Scientist: A lone arginine supplies the only positive charge at this site on the small subunit of acetolactate synthase from Gammaproteobacteria. The binder is a nanobody, numbered sequentially along its chain.

The target is: MRRILSVLLENESGALSRVIGLFSQRGYNIESLTVAPTDDPTLSRMTIQTVGDEKVLEQIEKQLHKLVDVLRVSELGQGAHVRGKSCW

The starting nanobody is: QVQLVESGGGLVQAGGSLRLSCAASGSIGRILLMGWYRQAPGKQRELVATIDSDGRTNYADSVKGRFTISRDNAKNTVYLQMNSLKPEDTAVYYCRHWILRGGIVNRYWGQGTQVTVSS

Here is the predicted structure of the unmutated complex.
Amino acid sequence: MRRILSVLLENESGALSRVIGLFSQRGYNIESLTVAPTDDPTLSRMTIQTVGDEKVLEQIEKQLHKLVDVLRVSELGQGAHVRGKSCW
Amino acid sequence: QVQLVESGGGLVQAGGSLRLSCAASGSIGRILLMGWYRQAPGKQRELVATIDSDGRTNYADSVKGRFTISRDNAKNTVYLQMNSLKPEDTAVYYCRHWILRGGIVNRYWGQGTQVTVSS
Repeated sequence: MRRILSVLLENESGALSRVIGLFSQRGYNIESLTVAPTDDPTLSRMTIQTVGDEKVLEQIEKQLHKLVDVLRVSELGQGAHVRGKSCW
Repeated sequence: QVQLVESGGGLVQAGGSLRLSCAASGSIGRILLMGWYRQAPGKQRELVATIDSDGRTNYADSVKGRFTISRDNAKNTVYLQMNSLKPEDTAVYYCRHWILRGGIVNRYWGQGTQVTVSS
């Protein structure tokens, strides 16, 4: 099942690399990755499209929160217009 | 666009060493992660080693202590020093780069270089 994670992280050298490294090391699926600025110039938002069930997604979120530069992880489309329609 | 060119593969006897290189060229943005993967005949492609923009490394258990990944940021090049080679290391080795450009993280593969370790 395709899932979309929004990761808020500090604009530190290597922060983005550590997220990508985590996915590569653990073999988590990555369909796409984008990075956008936020209103706070010290923060970036990484949007990750992945495929997995609820248990895999919980594991991904748990591992992401272990990274010191990761401030917040949210799944998009929870309780709102389904972001999954963008997949079509 | 980005092209990855591997070199350094070949035939070597068990116990020997090889050094692989992978140079990135083209419209290069910010390189976030570089790595080496390998695929042996009849097997799935597997991760061998990665190195991030801070120089942090990760290795597959099967190569720890024998292989060393390194990078030269000025040349956008990643290296894999392979020591104490075993016949089990025989595979096509592929370079991969993860590159941020224009808000998109793109993933690129090299063409692969054959490593053959004879007993």

Colleague: That is the target's Arg18, on a helix beside a loop and a strand. Every structure, gain, loss and tie here is computed rather than measured. Each design is compared with the parent sequence, the best so far.

Scientist: The binder's Asp52, in CDR2, rests against target Ser17. Does Asp52 to Tyr loosen the hold?

Colleague: Yes, the predicted hold is weaker. The ring reaches target Ser17, Arg18 and Gly21, and binder Tyr37 gains a hydrogen bond to target Ser24. But binder Ser53 trades its side-chain bond to Ser17 for a backbone one, perhaps because the ring crowds it.

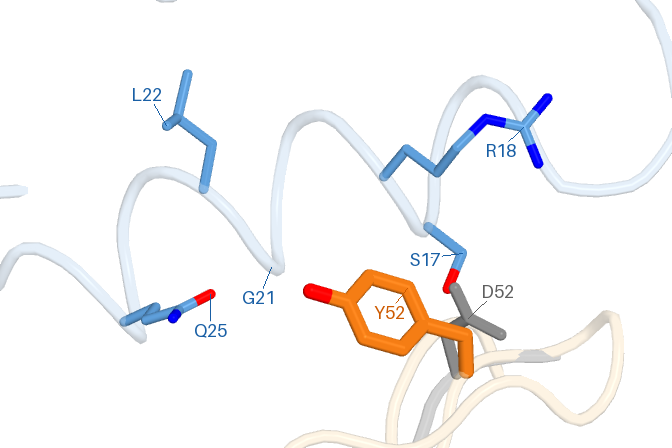
Asp52 to Tyr near target Ser17, Arg18 and Gly21, with the old side chain gray, the new one orange and the target blue. These views use one predicted model apiece and draw its polar contacts as dashes; the text follows the consensus of the predictions, so the two can differ.

Scientist: Arg30 in CDR1 only grazes target Glu12 and Leu16. Should I prioritize Arg30 to Phe?

Colleague: No, predicted binding falls. Phenylalanine lies against target Ser13, but may suit this polar edge less than a positive charge near Glu12 does.

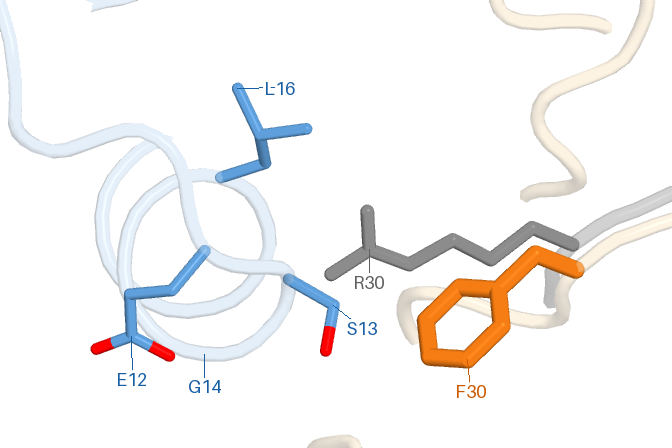
Arg30 to Phe near target Glu12, Ser13 and Leu16.

Scientist: Back at Asp52, against target Ser17, does Asp52 to Leu enhance binding?

Colleague: Yes, it enhances predicted binding, and joins the parent sequence. Leucine touches target Ser17 and Arg18, while binder Ser53 adds a backbone bond to Ser17 and keeps its side-chain one. The Tyr37 bond to target Ser24 appears too, though contacts with target Gly21 and Glu31 go. A medium nonpolar side chain probably covers this helix without crowding it.

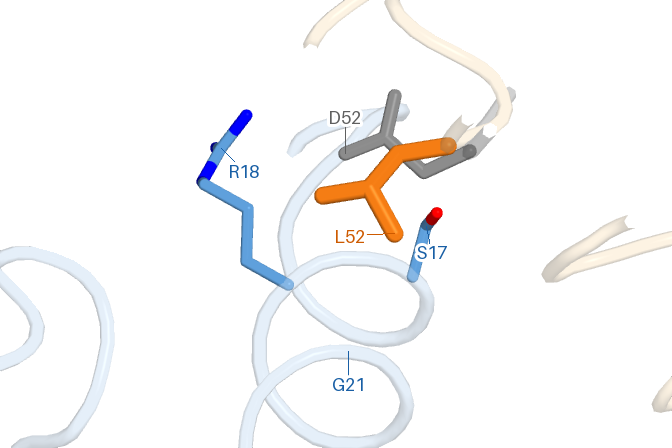
Asp52 to Leu near target Ser17, Arg18 and Gly21.

Scientist: Asp54 in CDR2 forms a salt bridge with target Arg18. What is the impact of Asp54 to Glu?

Colleague: Predicted binding strength is about the same, so Asp54 stays. Glutamate keeps the bridge and packs against Arg18, while binder Arg56 stops doing so. Either acid's length seems to serve.

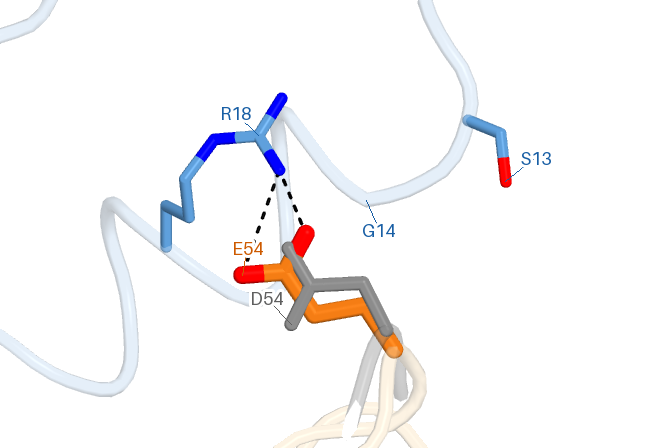
Asp54 to Glu near target Ser13, Gly14 and Arg18.

Scientist: Leu32 in CDR1 nestles against target Leu16 and Ile20, and its backbone bonds to Ser17. Does Leu32 to Lys make a poorer binder?

Colleague: Yes, a far poorer one in the prediction, with no reliable placement on the target. Burying a charge against those hydrocarbon side chains is probably costly.

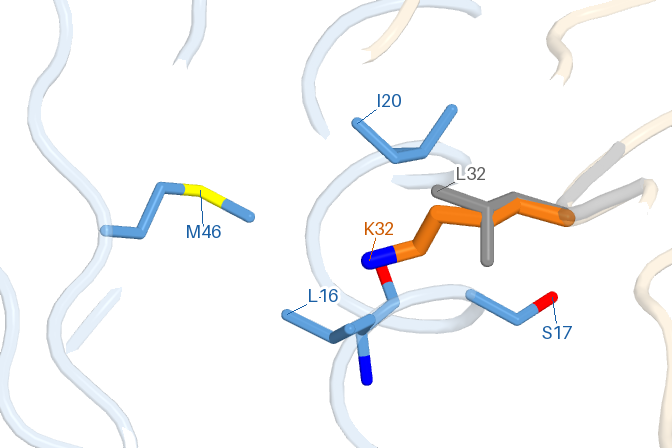
Leu32 to Lys, overlaid on the parent's pose, near target Leu16, Ser17 and Ile20.

Scientist: Leu52 lies against target Ser17 and Arg18. Does Leu52 to Gln weaken the hold?

Colleague: Yes, the modelled hold drops sharply. Glutamine touches the same residues, but hydrogen bonds from binder Ser53 to target Ser17 and from binder Tyr37 to target Ser24 disappear. A polar amide may be a poor substitute for leucine's nonpolar surface.

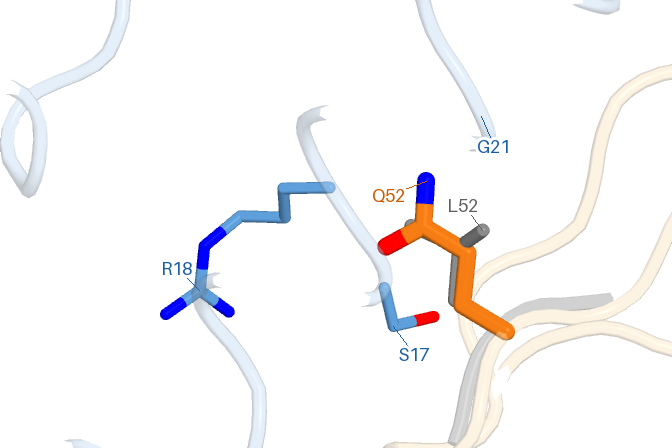
Leu52 to Gln near target Ser17, Arg18 and Gly21.

Scientist: Asn58 in CDR2 leans on target Gln25. Is Asn58 to Gly worth prioritizing?

Colleague: No, expected binding falls. Glycine hardly reaches Gln25, and a new hydrogen bond to it from binder Thr50 apparently doesn't replace the missing side chain.

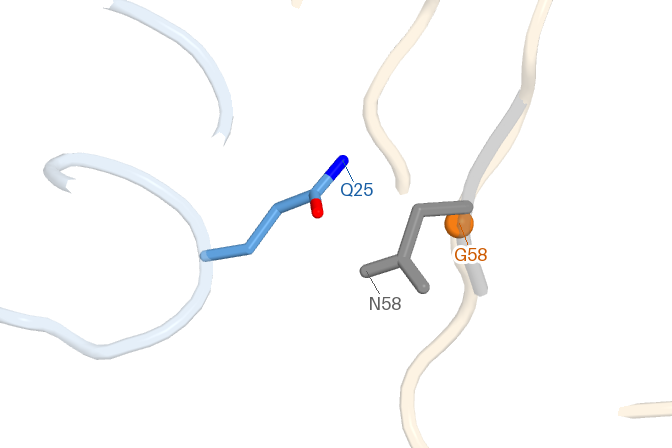
Asn58 to Gly near target Gln25.

Scientist: Val105 in CDR3 packs against target Leu33, and their backbones share a hydrogen bond. Does Val105 to Pro enhance binding?

Colleague: No, it greatly reduces predicted binding, and no convincing complex emerges. Proline lacks an amide hydrogen and constrains the backbone, which likely spoils pairing with the target's strand.

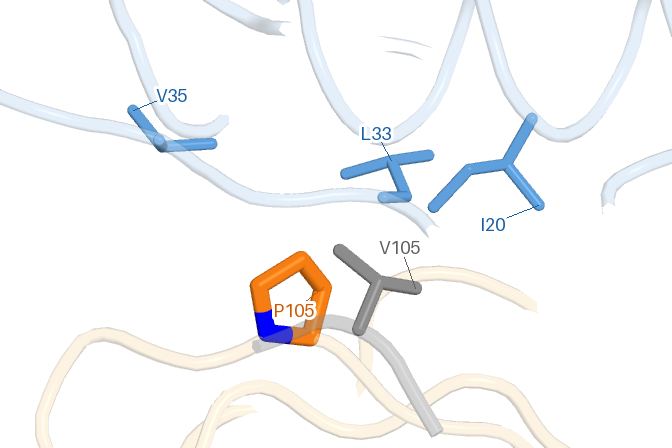
Val105 to Pro near target Ile20, Leu33 and Val35.

Scientist: How does Leu32 to Gly affect binding, given that leucine's contacts with target Leu16, Ser17 and Ile20?

Colleague: Computed binding strength decreases steeply, and the placement is uncertain. Glycine could still make the backbone bond, so together with lysine it suggests that the nonpolar packing matters.

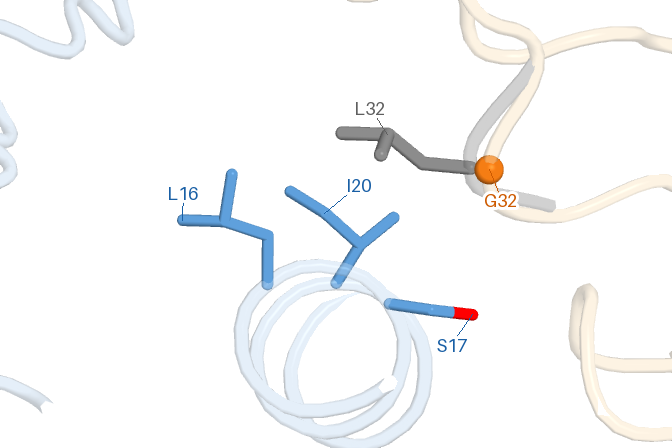
Leu32 to Gly, overlaid on the parent's pose, near target Leu16, Ser17 and Ile20.

Scientist: Leu100 in CDR3 sits against target Val35. Is the Leu100 to Phe design a poorer binder?

Colleague: Yes, it is predicted to be much poorer. Yet the ring touches target Leu16 as well as Val35, and binder Arg30 gains a salt bridge to target Glu12 while losing a bond to target Ser13's backbone. These contacts don't explain so large a drop.

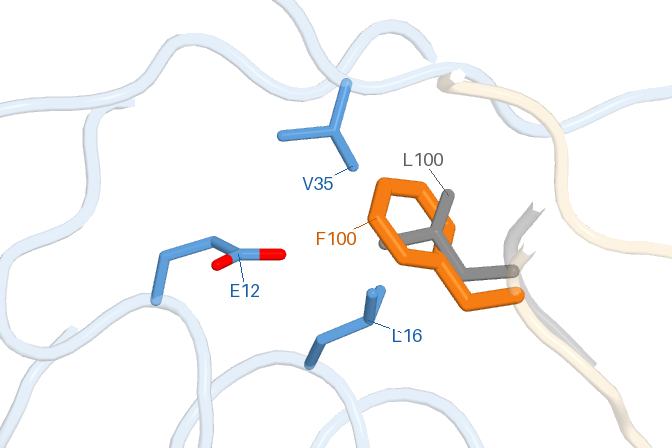
Leu100 to Phe near target Glu12, Leu16 and Val35.

Scientist: At that same contact with target Val35, does Leu100 to Thr reduce the hold?

Colleague: Yes, the predicted hold is far weaker, with no dependable pose. Threonine is shorter and more polar, and may not fill leucine's place.

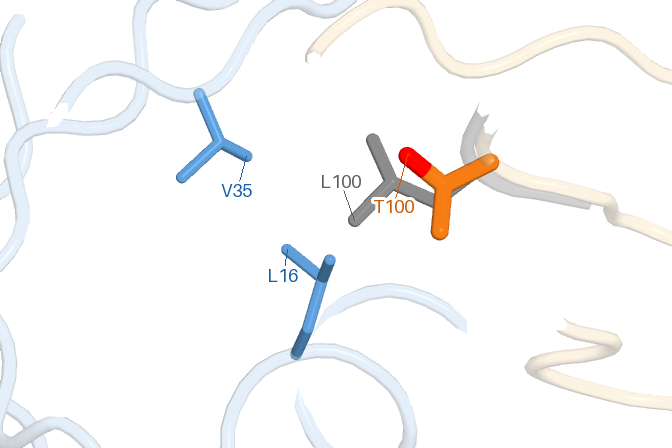
Leu100 to Thr near target Leu16 and Val35.

Scientist: Should I prioritize Leu100 to Arg, again replacing the side chain on target Val35?

Colleague: No, predicted binding falls a long way, and the binder finds no clear position. A charge probably suits this greasy spot badly, though the phenylalanine result suggests shape counts too.

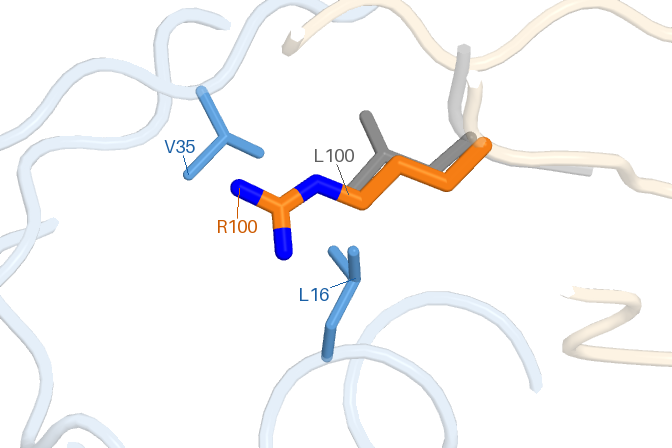
Leu100 to Arg near target Leu16 and Val35.

Scientist: Arg107 in CDR3 hydrogen-bonds to the backbone of target Ile30. Does Arg107 to Thr enhance binding?

Colleague: Yes, modelled binding improves, and the parent sequence now carries Leu52 and Thr107. Threonine makes no lasting target contact. Binder Tyr37 and Trp98 also let go of target Ser24, and binder Arg56 no longer packs against target Arg18, so the contacts don't account for the gain. Possibly the long, charged arginine costs more to hold in place than its bond repays.

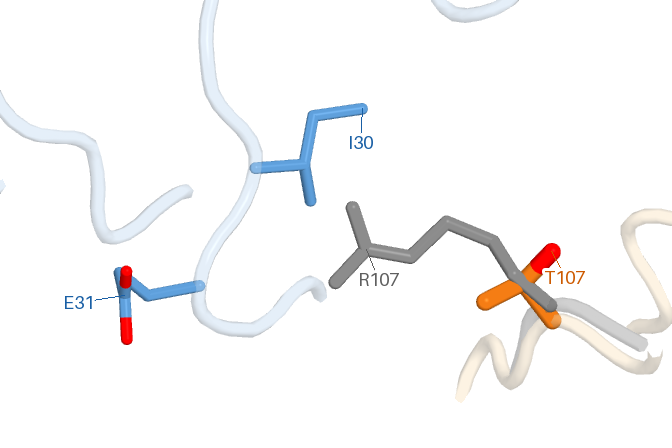
Arg107 to Thr near target Ile30 and Glu31.

Scientist: In this parent, Leu100 only brushes target Glu12, Leu16 and Val35. What does Leu100 to Pro do?

Colleague: Predicted binding strength decreases greatly, leaving no trustworthy pose. Since every replacement here fares badly despite leucine's now light contact, it may help shape CDR3, which proline could distort.

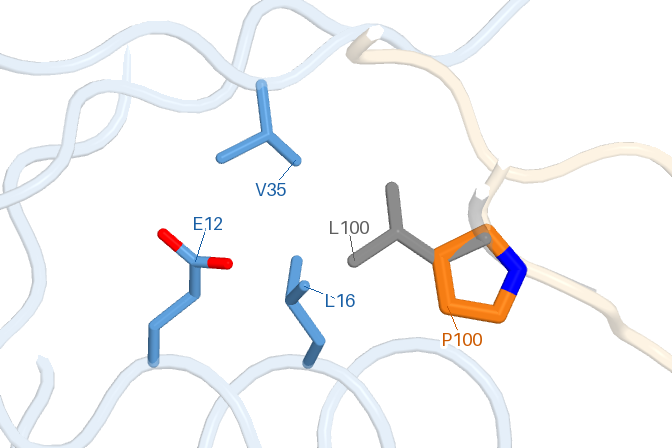
Leu100 to Pro, overlaid on the parent's pose, near target Glu12, Leu16 and Val35.

Scientist: Leu52 now rests on target Arg18. Does Leu52 to Tyr give a poorer binder?

Colleague: Yes, a poorer one by prediction. Tyrosine touches target Ser17, Arg18 and Gly21 and hydrogen-bonds to Gln25, and binder Leu33 and Leu47 add packing. But binder Ser53 again loses its side-chain bond to Ser17. It does so with both tyrosine and glutamine here, so preserving that bond may matter more than extra contact.

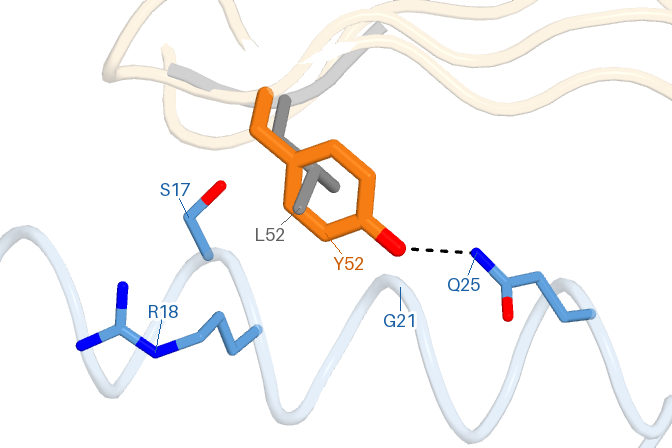
Leu52 to Tyr near target Ser17, Arg18, Gly21 and Gln25.

Scientist: Val105 still packs and pairs backbones with target Leu33. With Thr107 present, does Val105 to Pro reduce the hold?

Colleague: Yes, the computed hold is greatly reduced. The binder shifts, putting proline against target Ile20, Phe23, Ser24 and Ile30, with a backbone bond to Ser24. The Leu33 pairing is lost, as is the one between binder Gly103 and target Val35, which again points to the strand pairing as an anchor.

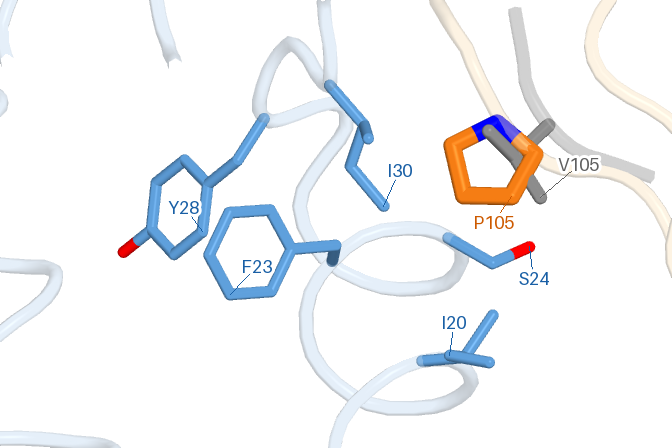
Val105 to Pro, with the parent overlaid on the new pose, near target Ile20, Phe23, Ser24 and Ile30.

Scientist: Which design comes out best overall?

Colleague: The one combining Asp52 to Leu and Arg107 to Thr. It is predicted to bind far better than the start, with a confidently modelled interface.

Its sequence is: QVQLVESGGGLVQAGGSLRLSCAASGSIGRILLMGWYRQAPGKQRELVATILSDGRTNYADSVKGRFTISRDNAKNTVYLQMNSLKPEDTAVYYCRHWILRGGIVNTYWGQGTQVTVSS

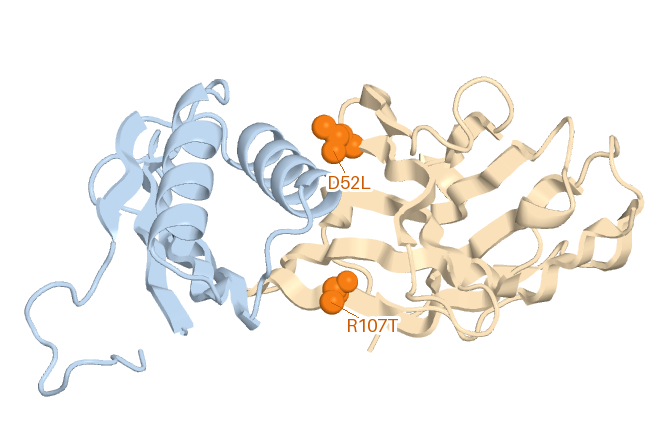
The whole final complex, with the target pale blue, the binder pale orange and the side chains that differ from the start as orange spheres.

Scientist: So what does this target want from a binder?

Colleague: The predictions favor nonpolar cover for target Leu16 and Ile20 from binder Leu32, with binder Leu33 and Trp98, neither edited, also on Ile20. They favor an intact CDR3, with Leu100 kept and the backbones of Gly103 and Val105 paired with target Val35 and Leu33.

Along the helix, they favor leucine at binder position 52, Ser53 bonded to target Ser17, either acid at 54 for target Arg18, and Asn58 against target Gln25. At the edges, arginine beats phenylalanine at binder position 30, and threonine beats arginine at 107.

The changes to avoid in the binder are a charge or a gap at 32, tyrosine or glutamine at 52, glycine at 58, replacing Leu100, and proline in the stretch that pairs with the target's strand.